# Tuning an antibody Fv against a Bacteroidales phosphopantetheine attachment site

The target is a phosphopantetheine attachment site from Bacteroidales, possibly one domain of a larger protein. The antibody sits on a helical patch with exposed hydrophobic side chains, bordered by acidic loops.

Target sequence: MEELKKKLEDILDVETVNDEDVLEEFDYWDSLAILSIISMASESYKKTFKAADIRECKTIGDLCKLILN

Starting Fv: VH: EVQLVESGGGLVQPGGSLRLSCAASGFTSKFNATHWVRQAPGKGLEWVAVIYSRFGKIAYADSVKGRFTISADTSKNTAYLQMNSLRAEDTAVYYCARPKSYGSYRLAYWGQGTLVTVSS VL: DIQMTQSPSSLSASVGDRVTITCRASQDIKRRLAWYQQKPGKAPKLLIYSASSLQSGVPSRFSGSGSGTDFTLTISSLQPEDFATYYCQQNDPYSLTFGQGTKVEIK

Predicted structure:
């Protein structure tokens, strides 16, 4: 969980993320962020996602649950 | 340890071509973006291009569109900048730079630069 | 393209001075701004990202502020190693733009 949040902080270019944070409210929430999350999930967590899977998440907490199972 | 090393700079005539390389080592991810940033003698920094090698996503500054091509070989962890139709204005030190992680736009890692001189 | 205008182009200061450098974007860039330090003959070094976040290993005398179009880099007490050129940079996903730079010199 903590390691995943650090990777998301780097992708979204912020100091910290909290479970309740709304993804679409981040300044850098865009198609490149989504592609970066897909790539990170594949490389670091061996999970394969489509862009639609990531777009269905609303919060950091939702995204973390999806990636970690 | 993280390291970026540029190579391929040199002297070339106007209208000529040159290929720069950026060899990366020590990164935990092979999918980081690679940027090229240049600096003409006595001048400021100018962003040139980016490649996100996993997806082949590429962008160029207007000043080099149509003349420069960025590419990558992920098996060698190396990015390239093919520079064609070179002009005197392209004379600069060329840096490659990478963010720390995926998708980040902050350029935390830089090479030492390679000099390209375009002159008759 | 988003133009970034830095002010001043150069300044002279003494060790211990408070130094302020400003950067103005030609349009609203939210907090999508970074600051870099460059010493002669060296590659740039990242200081500040996302307008106000301090990069790891950067001394706390450096701080950044602003959002939208107007941004400031502050050095609270200038040290001998801080004499350098400073650049702001906006980052749009497919276009990055640097300011023209601010040279900080010893008085």
């Amino acid at each position: 969980m903590e390691e995943l949040k650090k990777k998301l902080e780097d992708i979204l270019d912020v100091e910290t993320v909290n479970d309740e944070d709304v993804l679409e409210e981040f300044d850098y929430w865009d198609s490149l962020a989504i592609l970066s999350i897909i790539s990170m999930a594949s490389e670091s967590y061996k999970k394969t996602f489509k862009a639609a899977d990531i777009r269905e998440c609303k919060t950091i907490g939702d995204l973390c649950k999806l990636i970690l199972n | 340890e993280v390291q970026l090393v540029e190579s391929g700079g040199g002297l070339v005539q106007p209208g000529g071509s040159l290929r720069l390389s950026c060899a990366a080592s020590g990164f935990t991810s092979k999918f980081n973006a690679t940027h090229w940033v240049r600096q003409a003698p006595g001048k400021g920094l100018e962003w040139v291009a980016v490649i996100y090698s996993r997806f082949g996503k590429i962008a160029y500054a207007d000043s080099v569109k149509g003349r420069f091509t960025i590419s990558a070989d992920t098996s060698k962890n190396t990015a390239y900048l093919q520079m064609n139709s070179l002009r005197a204005e392209d004379t600069a030190v060329y840096y490659c730079a990478r963010p720390k992680s995926y998708g980040s736009y902050r350029l935390a890692y830089w090479g030492q630069g390679t000099l390209v001189t375009v002159s008759s | 393209d988003i133009q970034m205008t830095q002010s001043p182009s150069s300044l002279s200061a003494s060790v211990g001075d408070r130094v302020t450098i400003t950067c103005r974007a030609s349009q609203d860039i939210k907090r999508r701004l970074a600051w870099y330090q460059q010493k002669p003959g060296k590659a740039p070094k990242l200081l500040i990202y996302s307008a106000s976040s301090l990069q790891s290993g950067v001394p706390s005398r450096f701080s950044g502020s602003g959002s939208g179009t107007d941004f400031t880099l502050t050095i609270s007490s200038l040290q001998p190693e801080d004499f350098a050129t400073y650049y702001c940079q906006q980052n749009d996903p497919y276009s990055l733009t640097f300011g023209q730079g601010t040279k900080v010199e010893i008085k």

Numbering runs sequentially along each chain. All structures and binding changes here come from a model's predictions of each complex, with nothing measured. Each candidate is built on and compared with the best design so far, which I call the template.

## 1. Heavy-chain Pro99Ala/Ser104Asn/Tyr105Arg

If I had to sum up the prediction for Pro99Ala/Ser104Asn/Tyr105Arg in a word, it'd be better. All three lie in CDR-H3. Ser104 only grazes the target, whereas Asn104 hydrogen-bonds to target Asp10 and Asp13. Arg105 keeps the tyrosine's packing against target Tyr28 and Leu32 and turns its hydrogen bond with Asp30 into a salt bridge. Position 99 makes no lasting contact either way.

The new side chains plausibly suit this acidic surface, though their contributions can't be separated here. This becomes the template.

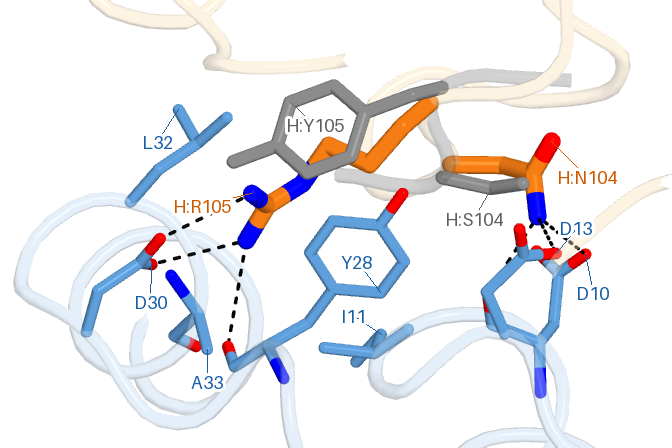
Heavy-chain Tyr105Arg and Ser104Asn near target Asp10, Asp13, Tyr28, Asp30 and Leu32, with old side chains gray, new ones orange and target residues blue. The close-ups each come from a single predicted structure, whose polar contacts are dashed; some don't hold up in repeat predictions, and the text doesn't count them.

## 2. Light-chain Ile29Val

In this binder, Ile29Val leaves predicted binding about the same. Neither side chain at this CDR-L1 position holds a target contact, which may explain why trimming a methyl group matters little. The template keeps isoleucine.

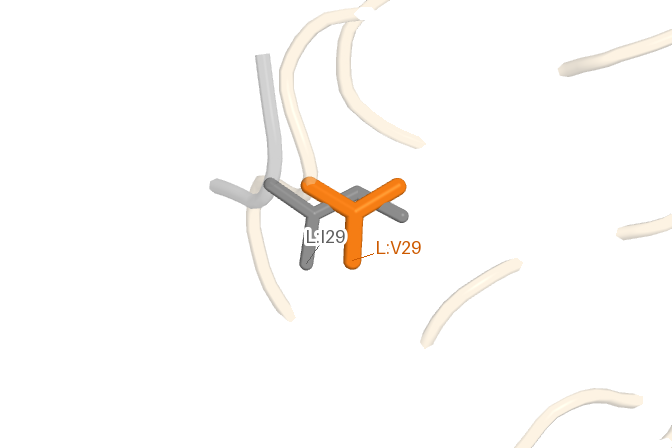
Light-chain Ile29Val, with no target residue close enough to be drawn.

## 3. Light-chain Tyr49Trp

Tyr49Trp makes predicted binding stronger. At this framework position beside CDR-L2, tyrosine rests against target Asp13 alone, while tryptophan extends over Val14 and Glu15 too. The larger ring probably helps by covering more of that loop. Trp49 joins the template.

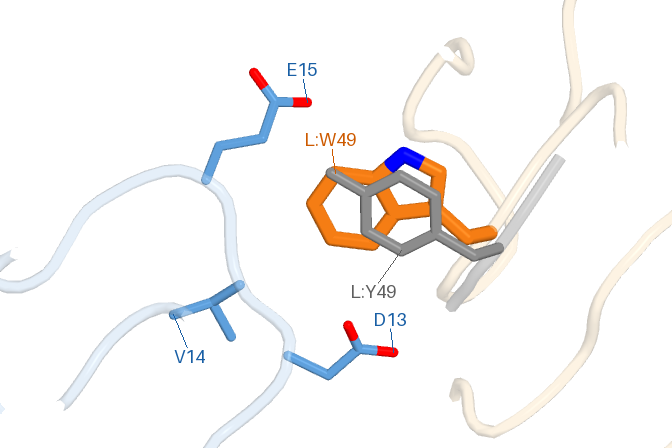
Light-chain Tyr49Trp beside target Asp13, Val14 and Glu15.

## 4. Light-chain Arg32Gln

When evaluated, Arg32Gln hurts predicted binding badly. Glutamine preserves this CDR-L1 residue's hydrogen bond to the backbone of target Asp27 and its contact with Tyr28, but no longer packs against Asp27. Heavy-chain Arg105 also loses touch with target Leu32. I suspect arginine's length and positive charge both count beside the acidic loop, and it stays.

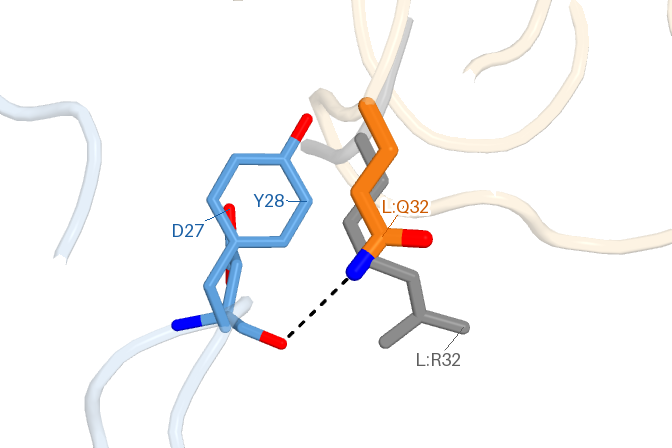
Light-chain Arg32Gln next to target Asp27 and Tyr28.

## 5. Heavy-chain Tyr102Phe

The binder carrying Tyr102Phe roughly matches the template in predicted binding. Removing the hydroxyl from this CDR-H3 ring eliminates hydrogen bonds to target Glu43 and the Met40 backbone, while phenylalanine still lies against Ser39 and adds Ser36. Either those bonds are worth little or other contacts compensate. Tyr102 remains.

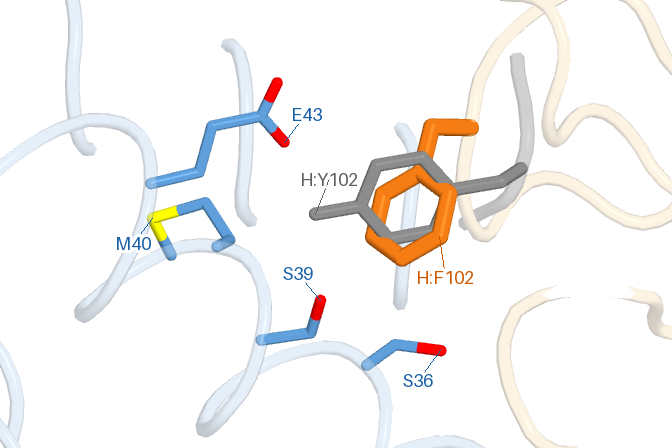
Heavy-chain Tyr102Phe among target Ser36, Ser39, Met40 and Glu43.

## 6. Heavy-chain Arg105Gly

Introduced into the template, Arg105Gly produces a large loss in predicted binding. The salt bridge to target Asp30 disappears along with the packing on Tyr28 and Leu32, and glycine may also loosen CDR-H3. New contacts from CDR-H1 to target Glu43 evidently don't make up for it, so the mutation is dropped.

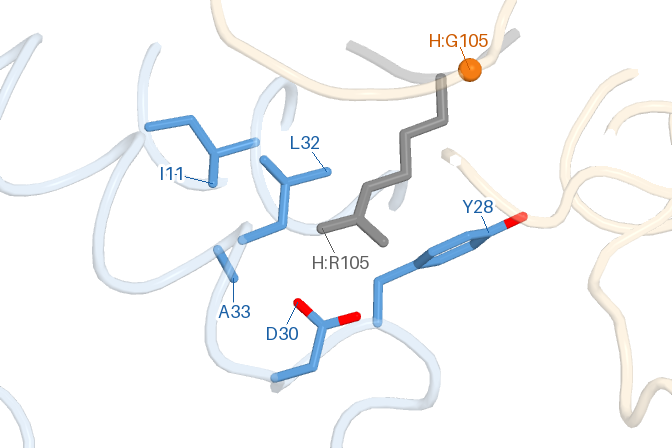
Heavy-chain Arg105Gly with target Tyr28, Asp30 and Leu32.

## 7. Light-chain Ser50Gly/Ser53Ile/Pro93Leu

My one-word summary of the prediction for Ser50Gly/Ser53Ile/Pro93Leu is worse. In CDR-L2, Gly50 gives up the hydrogen bond to the backbone of target Asp13, and Ile53 touches Glu15 but can't hydrogen-bond through its side chain. In CDR-L3, Pro93 lies against target Leu32, whereas Leu93 meets charged Asp30, a less natural partner. Any of these could contribute, and none is kept.

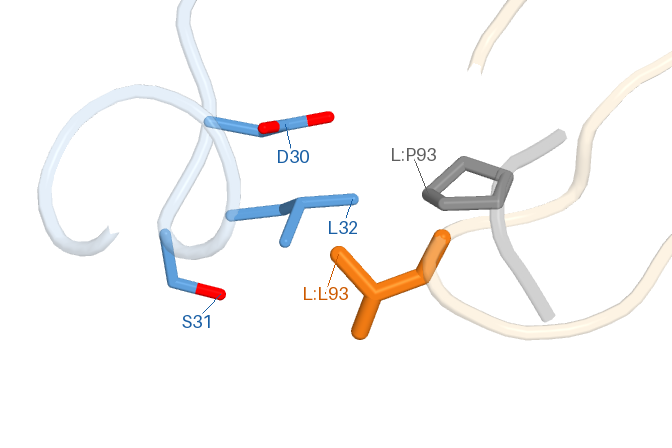
Light-chain Pro93Leu near target Asp30, Ser31 and Leu32.

## 8. Heavy-chain Ile58Thr/Asn104Ser with light-chain Ser53Asn

In this binder, heavy-chain Ile58Thr/Asn104Ser with light-chain Ser53Asn sharply reduces predicted binding. Going back to Ser104 forfeits the hydrogen bonds to target Asp13 and the Asp10 backbone. Asn53 only brushes target Glu15, which serine hydrogen-bonds, and position 58 has no steady contact before or after. The shorter reach at 104 is my main suspect, although it isn't isolated here. The template stands.

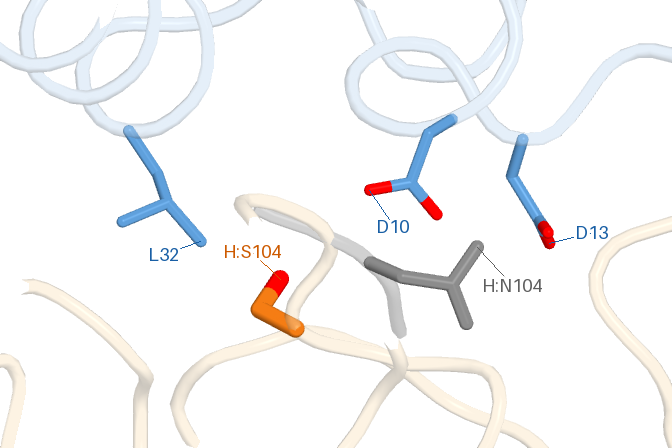
Heavy-chain Asn104Ser with target Asp10, Asp13 and Leu32.

## 9. Light-chain Asn91Lys

Asn91Lys makes modelled binding weaker. Asn91 in CDR-L3 hydrogen-bonds to target Tyr28. Lysine packs against that ring and makes a backbone hydrogen bond instead, but finds no salt bridge, and heavy-chain Arg105 loses its Leu32 contact. Extra positive charge apparently needs a well-placed partner, even on an acidic target. Asn91 stays.

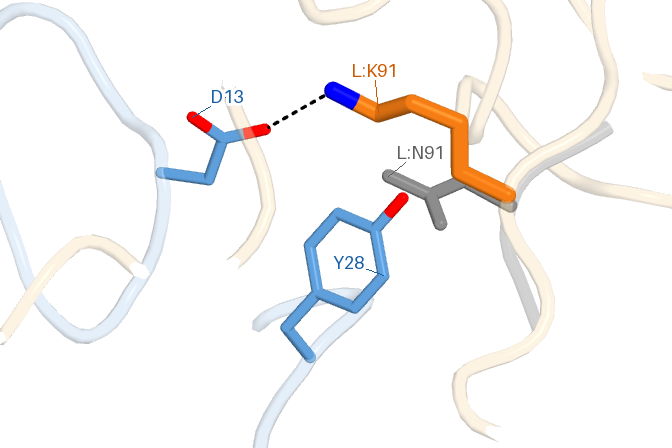
Light-chain Asn91Lys near target Asp13 and Tyr28.

## 10. Heavy-chain Arg105Ala with light-chain Ser50Thr/Asn91Pro

On evaluation, heavy-chain Arg105Ala with light-chain Ser50Thr/Asn91Pro hurts predicted binding severely. Ala105 loses arginine's hold on target Tyr28, Asp30 and Leu32, and Pro91 touches Tyr28 without asparagine's hydrogen bond. Thr50 keeps the bond to the Asp13 backbone and also engages its side chain. The result echoes Arg105Gly, though the light-chain mutations may share responsibility. All are discarded.

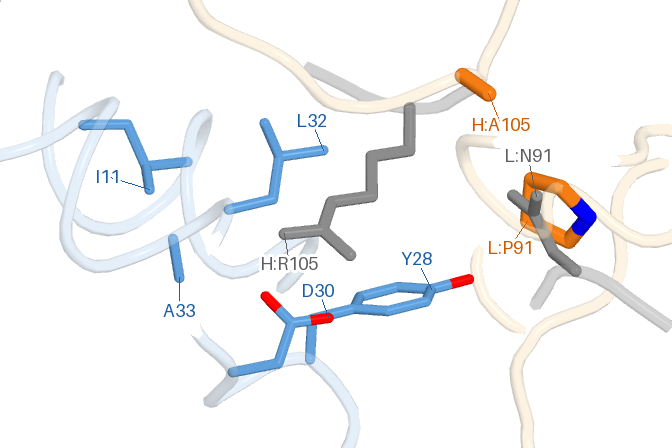
Heavy-chain Arg105Ala and light-chain Asn91Pro around target Tyr28, Asp30 and Leu32.

## 11. Heavy-chain Asn104Gly

The binder carrying Asn104Gly falls far short of the template in predicted binding. Glycine makes no stable contact where asparagine hydrogen-bonds to target Asp13 and the Asp10 backbone. As a lone mutation, this is the cleanest evidence that Asn104 matters, probably by tying CDR-H3 to those residues. Asparagine is retained.

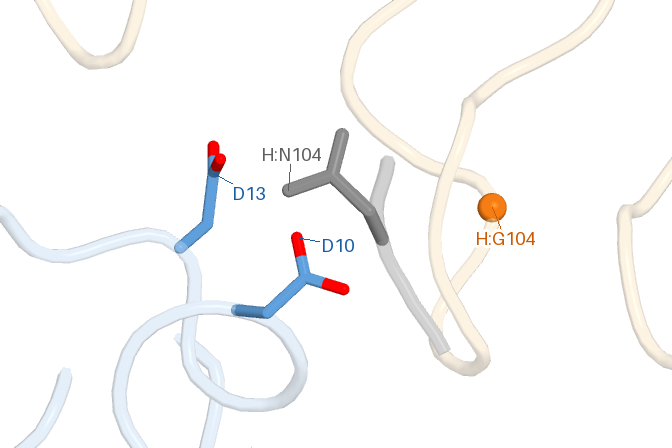
Heavy-chain Asn104Gly beside target Asp10 and Asp13.

## 12. Heavy-chain Leu107Met with light-chain Trp49Tyr/Ser53Asn

Put into the template, heavy-chain Leu107Met with light-chain Trp49Tyr/Ser53Asn produces a loss in predicted binding. Tyr49 reaches only target Asp13, giving up Val14 and Glu15. Asn53 touches Glu15 without serine's hydrogen bond, and neither residue at 107 engages the target. Undoing the gain from candidate 3 is the simplest explanation, and the template is unchanged.

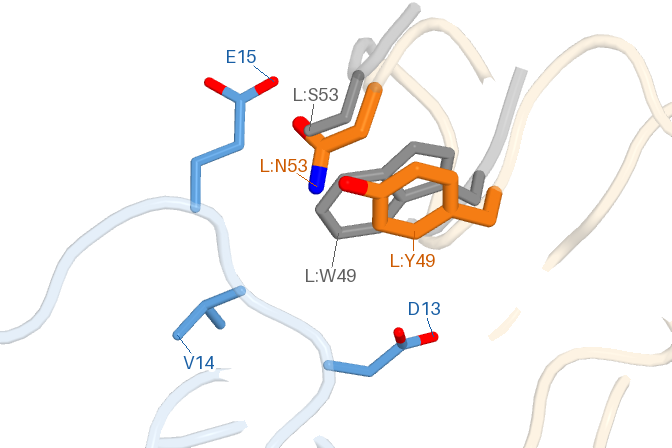
Light-chain Trp49Tyr and Ser53Asn along target Asp13, Val14 and Glu15.

## 13. Heavy-chain Tyr52Met

Summed up briefly, the prediction for Tyr52Met is much worse. Both side chains pack against target Leu32 from CDR-H2, so the local contact doesn't explain it. However, heavy-chain Asn104 loses its hydrogen bonds to target Asp10 and Asp13. Perhaps the rigid ring helps position the binding loops in a way flexible methionine can't. Tyr52 stays.

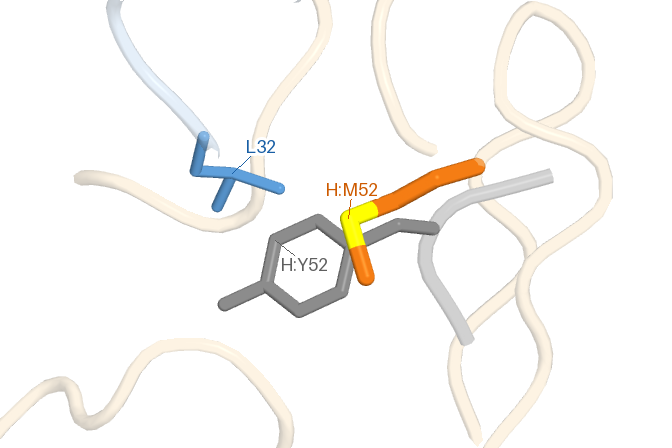
Heavy-chain Tyr52Met against target Leu32.

## 14. Heavy-chain Arg105Lys

In this binder, Arg105Lys reduces predicted binding, though less than glycine does. Lysine keeps the charge and the contact with target Tyr28, yet misses both Leu32 and the Asp30 salt bridge. Arginine's longer reach and broad guanidinium group seem to matter beyond charge alone, so the template keeps it.

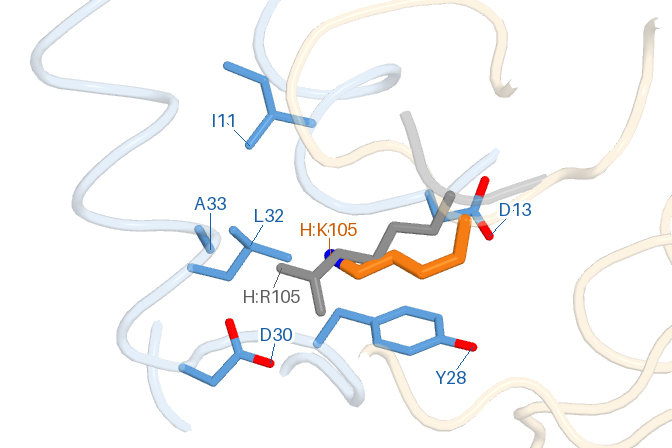
Heavy-chain Arg105Lys near target Tyr28, Asp30 and Leu32.

## 15. Heavy-chain Gly103Met with light-chain Ser50Gln/Ser53Gly

Heavy-chain Gly103Met with light-chain Ser50Gln/Ser53Gly makes predicted binding weaker. Where Gly103 hardly meets the target, methionine packs against Lys7, Ile11 and Met40, but neighboring heavy-chain Tyr102 loses its contacts with Ser39 and Met40. Gln50 skims the target without serine's bond to the Asp13 backbone, and Gly53 lets go of Glu15. The added packing may come at the cost of fit elsewhere. Nothing is carried forward.

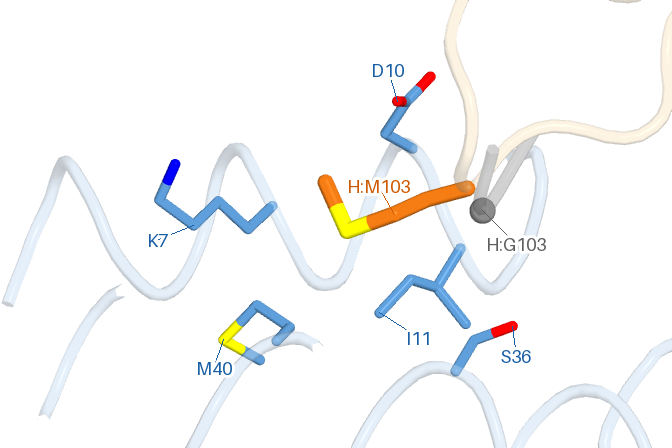
Heavy-chain Gly103Met among target Lys7, Ile11 and Met40.

## 16. Light-chain Ser53Gly

Evaluated alone, Ser53Gly neither clearly helps nor hurts predicted binding. The hydrogen bond and packing with target Glu15 vanish, while heavy-chain Ser101 and Asn104 gain hydrogen bonds to Asp10. The serine's contact looks dispensable, which points to the other mutations in candidate 15 as the likelier trouble. The template keeps Ser53.

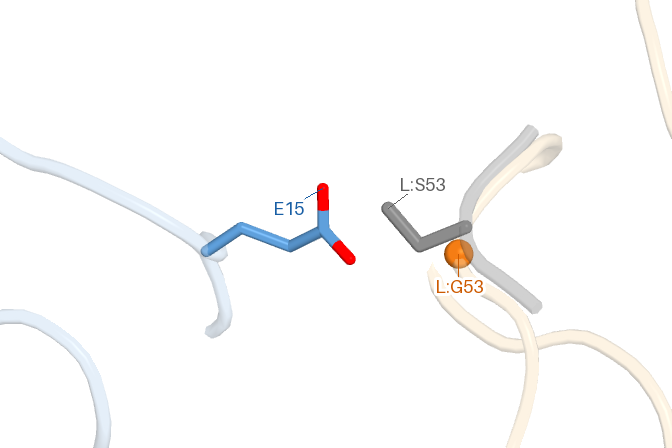
Light-chain Ser53Gly beside target Glu15.

## 17. Heavy-chain Lys57Ile

The binder carrying Lys57Ile outperforms the template in predicted binding. Both residues at this CDR-H2 position make only glancing contact with target Leu35, so the contacts offer no clear reason. An uncharged, hydrophobic neighbor might simply suit that leucine better. Ile57 is adopted.

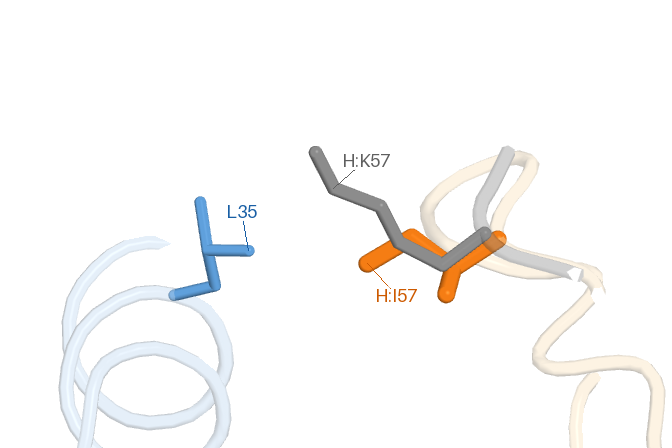
Heavy-chain Lys57Ile near target Leu35.

## The resulting design

The best design is candidate 17, combining heavy-chain Lys57Ile/Pro99Ala/Ser104Asn/Tyr105Arg with light-chain Tyr49Trp. Its predicted binding is far better than the starting Fv's, and the interface is modelled with confidence.

Final Fv: VH: EVQLVESGGGLVQPGGSLRLSCAASGFTSKFNATHWVRQAPGKGLEWVAVIYSRFGIIAYADSVKGRFTISADTSKNTAYLQMNSLRAEDTAVYYCARAKSYGNRRLAYWGQGTLVTVSS VL: DIQMTQSPSSLSASVGDRVTITCRASQDIKRRLAWYQQKPGKAPKLLIWSASSLQSGVPSRFSGSGSGTDFTLTISSLQPEDFATYYCQQNDPYSLTFGQGTKVEIK

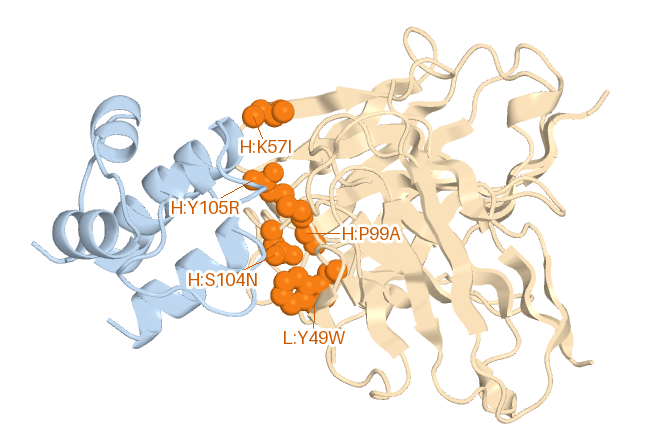
The whole final complex, with the target pale blue, the binder pale orange and side chains that differ from the start as orange spheres.

## What this target wants from a binder

Around target Asp27, Tyr28, Asp30 and Leu32, the predictions favor arginine at heavy-chain 105 and light-chain 32, where it supplies both charge and packing, and asparagine over lysine at light-chain 91. Target Asp10 and Asp13 are best served by the hydrogen-bonding amide of heavy-chain Asn104, and in the final model they also form salt bridges with heavy-chain Lys100 and Arg106, respectively.

The models also favor a broad tryptophan at light-chain 49 over the target's Asp13 to Glu15 loop, tyrosine at heavy-chain 52 against Leu32, and isoleucine over lysine at heavy-chain 57 near Leu35. Light-chain Ile29Val, light-chain Ser53Gly and heavy-chain Tyr102Phe are each tolerated without a predicted gain.

Going by these predictions, avoid shortening heavy-chain 104, heavy-chain 105 or light-chain 32, replacing the ring at heavy-chain 52 with a flexible chain, or assuming that any positive charge will do. This surface appears to reward side chains with the reach and shape to meet a specific partner.